# Interface mutations in a nanobody designed against a DUF6176 family protein

Target, a DUF6176 family protein from Lactobacillaceae: MLELEGFPIFSNKIEKAKDWMAFLKTNQKAVNRTLINENMVSEQIFSLTINNTFYLCWYSQQTKPSQPVQQSTDPVDIKHVQFWNECVDNSKPTLKFKLENSFTPT

Starting nanobody, numbered sequentially along the chain: EVQLQASGGGLVQPGGSLRLSCAASGIDIDLFSMSWYRQAPGKQREVVATIIFRDFITYQDSVEGRFTISRDMAKNTVYLQMNSLKPEDTAVYFCNALGLRRRRDDYWGQGTQVTVSS

Modelled complex:
């Protein structure tokens, strides 16, 4: 199952969001471990700015239909939630995407 | 469908106490990061307290020691016990359930007004 959604970042938290992305990159081994525990095949994070709003966009693929995932105590997941709660502007709409087609040659 | 029903707001004097409740249906709160946010007039919405997954709890510095987030798994309900309330705690308080970071299951309750004034 493929998912894509863009989350707006507070204008005064863009540098913190960059610190967040650097944190994930530095901790890639732990991130990959948590993705396995959550039945994730892949996760890519993109950024863009539209109408002066900075977004972080998650593109992800899971091996199973959407389900609530098992609770995590991994420090990387805890830090990720802290960054999310600080940076994401929940008062603005997300960028939502409808999957129109998916083609896989193999 | 997922619903988060926040209640327990009101008018209190400085130094008073309130307990906010967030009753959840359609999700198991044990599988979510549960947070209380607040938004004062003219300010950005901000996180106040979070139970990250089962038992990792964080607070905004300005409320630590005064507010306590907790949950009752049998009632599928999250609480915010607010003690020693100050005028700067005046805000609309929102309950939030955040799923795992990848799926971005992000559910919000309606706000409940807390007003602290003499």

All structures and changes in binding described here were predicted by a computational model that scored each interface, and none was measured.

## The CDR loops and the target's acidic and aromatic surfaces

Variant 1 introduced R101K/R103K/R104I into CDR3 of the starting nanobody, which served as the template. Binder R101 had formed salt bridges with target E38 and D77 and a hydrogen bond to T34, R103 had hydrogen-bonded to target S66, and R104 had grazed target E5. By the model, the variant was far less likely to bind, and it was discarded. It could not be placed reliably on the target, so no new contacts explained the loss.

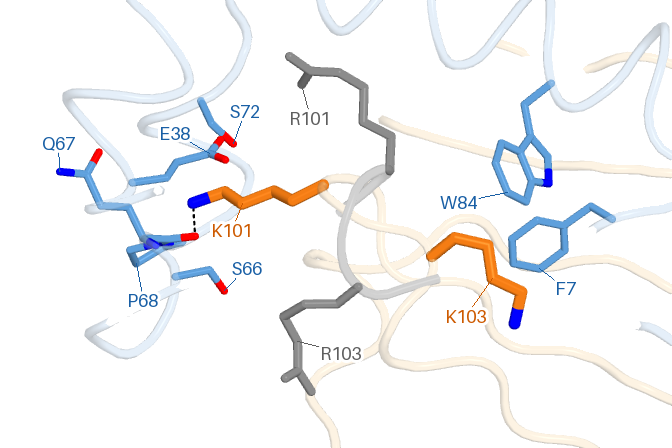
R101K and R103K with target E38, S66 and P68, with old side chains in gray, new ones in orange and target residues in blue. The close-ups each come from a single predicted structure, whose polar contacts are dashed; the text goes by what most predictions agree on, which may be fewer bonds.

Variant 2 carried F53G/R54P/R102G. In CDR2, F53 had rested against target S72, D77 and V81, and R54 had hydrogen-bonded to target Q71, while R102 in CDR3 had paired with target E43. The result was far inferior by the score, with no dependable binding geometry, and the template was kept. Glycine loosens a backbone and proline restricts it, so altered loop shapes may have contributed.

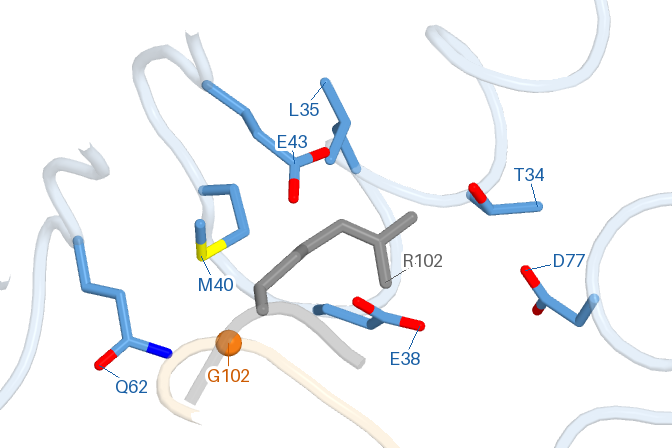
R102G, superimposed on the template's pose, with target E38, M40 and E43.

In variant 3, D30S/S33T/L98Y changed two CDR1 residues that lightly touched target Q71 and V81, respectively, and a CDR3 leucine that lay against target W84. The model judged binding far less likely, and the mutations were dropped. No trustworthy complex emerged. Tyrosine may have been too bulky beside W84, but its effect was not separated from the CDR1 changes.

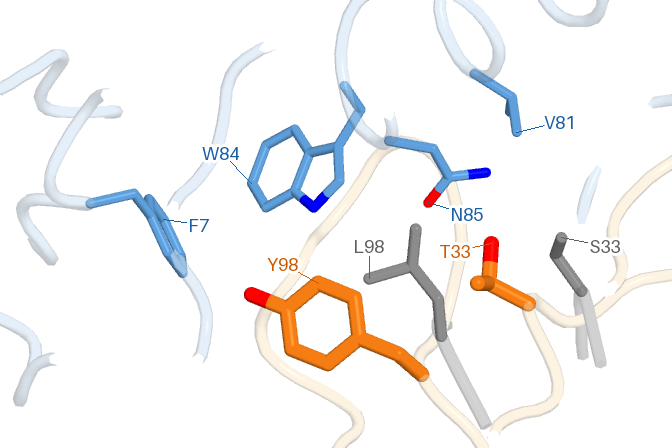
L98Y and S33T with target F7, V81, W84 and N85.

Variant 4, R54W/L100G/R101F, replaced the arginine bonded to target Q71, the leucine against target E38 and the arginine bridging target E38 and D77. It scored as far inferior and was set aside. Its placement was uncertain, although a phenyl ring cannot form salt bridges, and leaving the two carboxylates without a partner was a plausible cost.

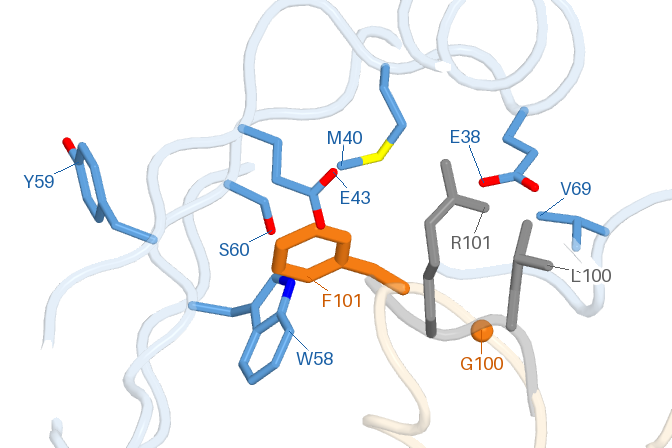
R101F and L100G, superimposed on the template's pose, with target E38, M40 and W58.

Variant 5 exchanged three consecutive arginines through R101Y/R102K/R103N. Between them, they had engaged target T34, E38, D77, E43 and S66. Binding was much less likely by the model, which left the template unchanged. The contacts could not be resolved, but reduced positive charge probably suited this acidic surface poorly.

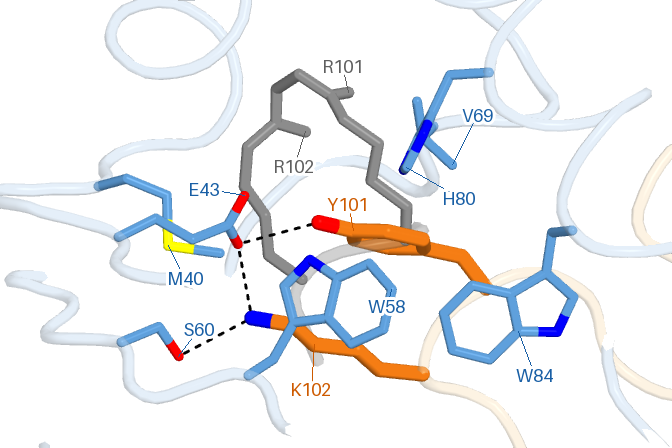
R101Y and R102K with target M40, E43, W58 and H80.

Variant 6 combined R54P/R101K/R104I, altering the binder's hydrogen-bond partner for target Q71, its link to target T34, E38 and D77, and its marginal contact with target E5. By the score it was far inferior, and it was not retained. The model found no convincing orientation, and the cause remained open.

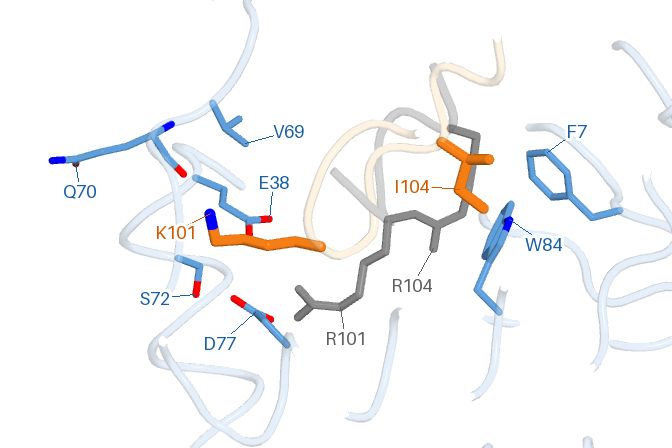
R101K and R104I, superimposed on the template's pose, with target F7, E38, D77 and W84.

In variant 7, F53L/F56G/L100Y changed three hydrophobic residues. Binder F53 had contacted target S72, D77 and V81, F56 had covered target I78, and L100 had adjoined target E38. This nanobody was far less likely to bind, according to the model, and was rejected. Lost packing at I78 or crowding by the tyrosine could have contributed, but there was no reliable structure in which to check either idea.

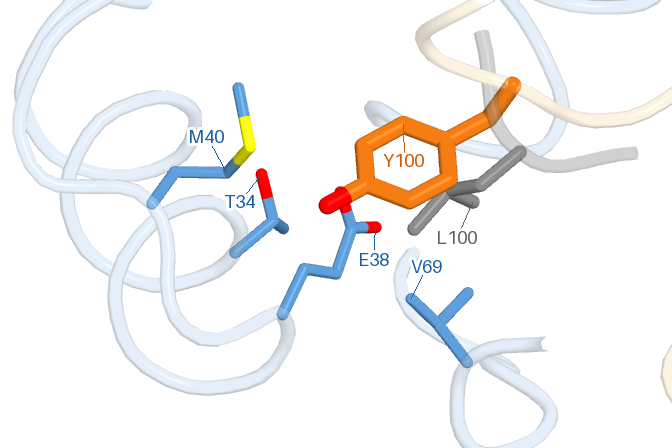
L100Y, superimposed on the template's pose, with target T34, E38, M40 and V69.

Variant 8 carried G99R/R101K/R104I. Binder G99 had made no persistent contact, R101 had engaged target T34, E38 and D77, and R104 had brushed target E5. The variant was superior by the score and became the template. The nanobody shifted on the target, with K101 keeping both salt bridges and I104 settling against target F7, W58 and W84, an aromatic patch well suited to an aliphatic side chain. Binder L100 gained packing with target H80 and V81, and I52 gained a backbone hydrogen bond with target Q71.

R101K/R104I had also been present in variants 1 and 6, so the pair's value evidently depended on the accompanying mutation. R99 had no stable partner here, but replacing glycine may have favored a useful CDR3 conformation.

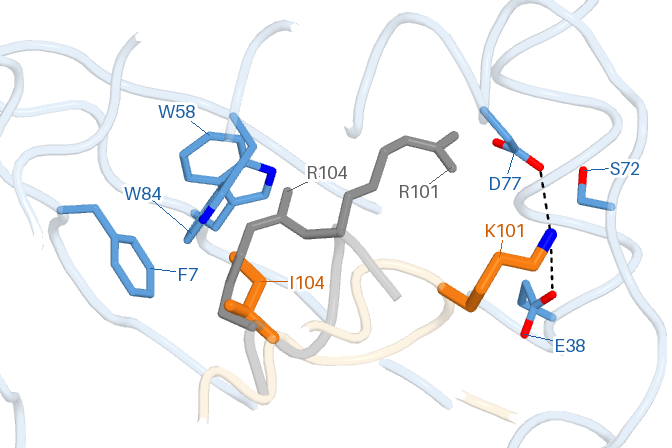
R101K and R104I, with the previous binder superimposed on the new pose, beside target F7, E38, W58, D77 and W84.

Variant 9 added F56Y/R102G/R103K. In the new template, F56 lay against target I78, R102 against target Q62 and P65, and R103 against target E3. The model rated the variant more likely to bind, and all three mutations were carried forward. Y56 and K103 preserved the earlier packing, G102 only skimmed target M40, S60, Q62 and S66, and binder S35 lost a hydrogen bond to target N85. These contacts did not explain the gain. R102 had already lost its salt bridge to target E43, which may have made it easier to replace than in variant 2.

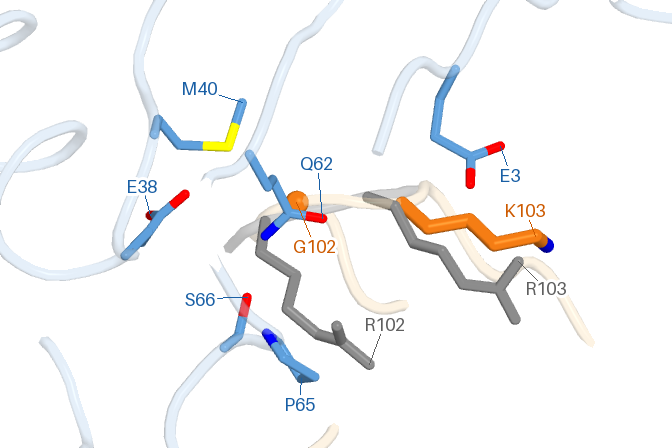
R102G and R103K with target E3, Q62, P65 and S66.

## CDR1, CDR2 and the target loop around Q71

Variant 10 introduced L31R/F32Y/F53G. Binder L31 had leaned on target P68, F32 had lacked a steady partner, and F53 had contacted target S72, D77 and V81. Superior by the score, this variant replaced the template. R31 kept the P68 contact, while Y32 and G53 touched the target loop only lightly. The unchanged binder D30, however, now packed against and hydrogen-bonded to target Q70, and its backbone formed a hydrogen bond with that of target Q71. Removing the ring at position 53 may have let CDR1 approach the loop, although that mutation was not tested alone.

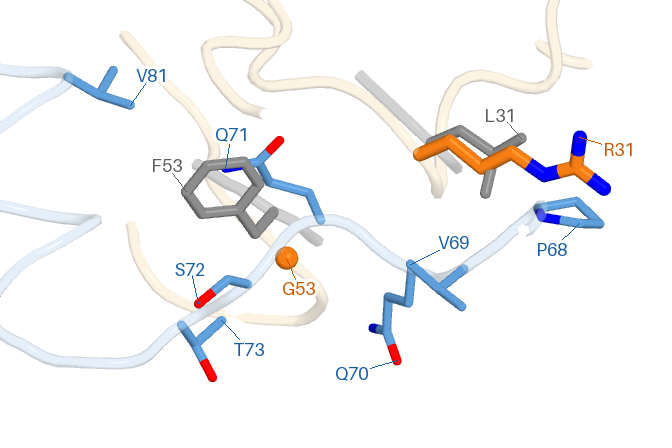
F53G and L31R with target P68, Q70, Q71, S72 and V81.

Variant 11 carried M34N/R54D/T58S. Binder M34 had made no lasting contact, and R54 and T58 had just reached target Q70 and Q82, respectively. By the model, binding was about as likely as before, and the template stayed. Neither N34 nor D54 engaged the target steadily, and S58 remained at the edge of Q82. Even a charge reversal was tolerated in this combination, probably because these positions were peripheral in this pose.

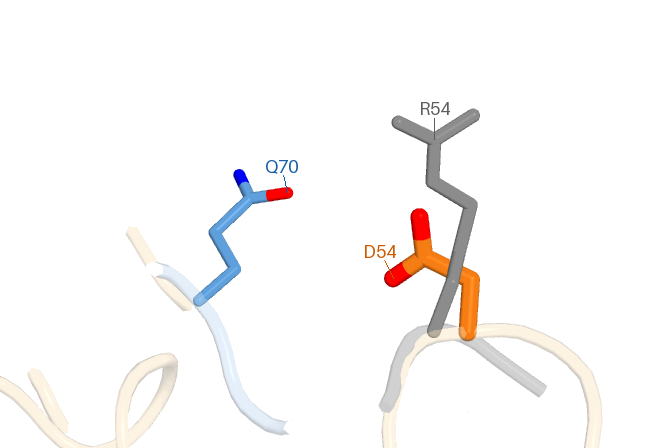
R54D with target Q70.

## The target helices and the rim of the site

Variant 12, R31Y/R99Y/K101H, replaced three basic residues. R31 lay against target P68, and R99 by now formed a salt bridge with target E38 and a hydrogen bond to the backbone of target V69. K101 hydrogen-bonded to target T34, packed against E38 and paired with D77. The variant was inferior by the score and was not adopted.

Y31 contacted target P68 and Q70 and made a backbone hydrogen bond with Q71, while binder D30 lost its own Q71 bond and its packing with Q70. Y99 rested on target V69 and Q71, and H101 touched target E38 and hydrogen-bonded to D77. Both salt bridges were gone, and the added aromatic packing apparently did not compensate.

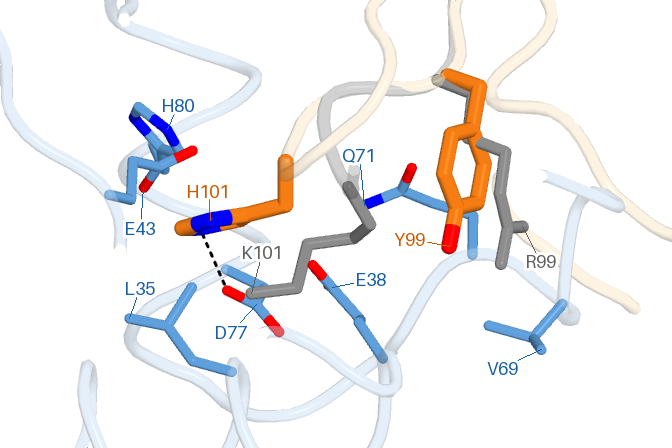
K101H and R99Y with target E38, V69, Q71 and D77.

In variant 13, the mutations were Y56S/T58S/D106N. Binder Y56 had covered target I78 and, in this template, hydrogen-bonded to Q82. T58 had grazed target Q82, and D106 had adjoined target W84. The model found the variant more likely to bind, and it became the template. S56 still contacted I78, S58 still grazed Q82, and N106 kept the W84 contact while adding a hydrogen bond to target N90. The bond to Q82 disappeared, as did one from binder Q44 to target N12. The new amide bond and the removal of a negative charge offered a plausible explanation, but the three mutations were not separated.

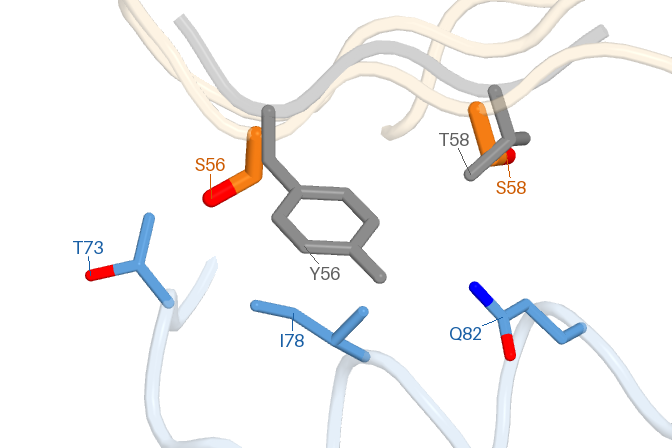
Y56S and T58S with target T73, I78 and Q82.

Variant 14 introduced R31Y/R99K/K103R. Binder R31 had contacted target P68, R99 had linked target E38 to the V69 backbone, and K103 had lain against target E3. The score marked it as inferior, so the template was retained. Y31 spread across target P68, V69 and Q70, and R103 kept the E3 contact, but K99 merely brushed target Q71. Positive charge alone thus seemed insufficient at position 99, where arginine's longer reach and branched hydrogen-bond donors could serve two partners at once.

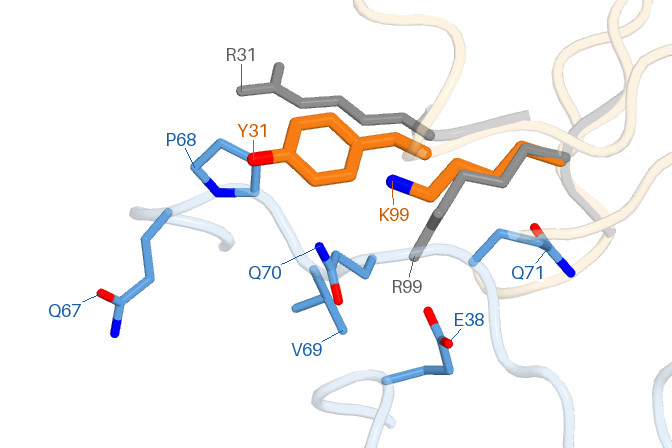
R31Y and R99K with target E38, P68, V69, Q70 and Q71.

Variant 15, R31H/R99K/L100Y, changed the same two arginines, at target P68 and at E38 and V69, along with the leucine nestled among target H80, V81 and W84. It was less likely to bind, by the model, and was discarded. H31 contacted target P68 and V69, and Y100 retained the leucine's partners while adding packing and a hydrogen bond with target D77. K99 only skimmed target S66 and Q71. Loss of the R99 interactions was a likely cause shared with variants 12 and 14, although all three also replaced R31.

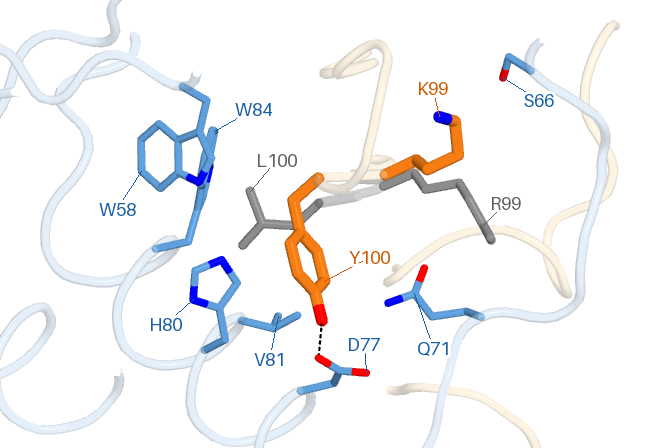
L100Y and R99K with target Q71, D77, H80, V81 and W84.

Variant 16 carried S35N/T50I/K103P. Binder S35 had lightly touched target N85, T50 had hydrogen-bonded to it, and K103 had contacted target E3. The outcome was inferior by the score, and the mutations were not kept. N35 gained a hydrogen bond to N85, I50 made only packing contacts with target Q82 and N85, and P103 lay against target E3 and Q62. Losing the threonine hydroxyl beside a polar amide, or constraining CDR3 with proline, may have outweighed the new contacts.

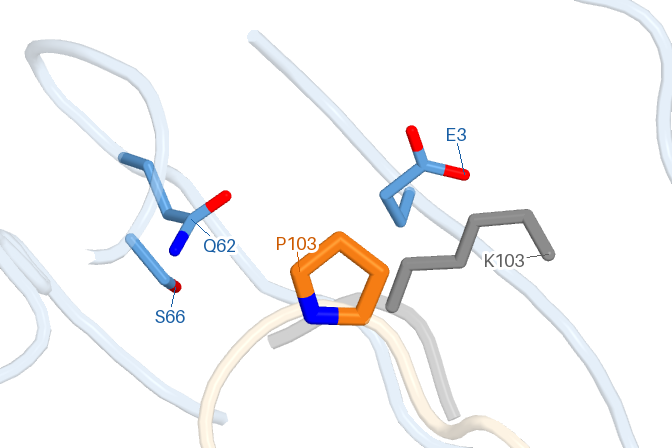
K103P with target E3, Q62 and S66.

## The whole interface

Variant 13 was the best design overall and, by the model, was far more likely to bind than the starting nanobody. It carried L31R/F32Y/F53G/F56S/T58S/G99R/R101K/R102G/R103K/R104I/D106N, and its interface was predicted with confidence.

Final nanobody: EVQLQASGGGLVQPGGSLRLSCAASGIDIDRYSMSWYRQAPGKQREVVATIIGRDSISYQDSVEGRFTISRDMAKNTVYLQMNSLKPEDTAVYFCNALRLKGKIDNYWGQGTQVTVSS

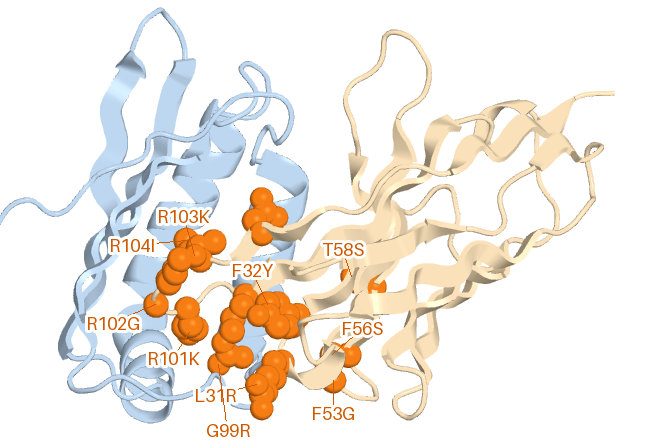
The final complex, with the target in pale blue, the binder in pale orange and side chains that differ from the start as orange spheres.

The predictions favored a CDR3 that combined basic and aliphatic side chains. Arginine at 99 and lysine at 101 met target E38 and D77, while L98, L100 and I104 covered the surface formed by target F7, W58, H80, V81 and W84. Around this core, binder I52 packed against target I78 and V81, and polar residues supplied hydrogen bonds: D30 to target Q70 and Q71, Y37 and T50 to target N85, and N106 to target N90. Small residues sufficed at binder positions 53, 56 and 102 in the shifted pose, although combinations that shortened them in the starting design had fared poorly.

The predictions disfavored combinations that replaced R31 and R99, put an aromatic residue at 101, exchanged L98 or L100, introduced proline at 54, or paired proline at 103 with changes at 35 and 50. Because mutations were always made in groups, these preferences were inferred rather than isolated. Across the series, extra packing did not appear to make up for a lost salt bridge to target E38 or D77.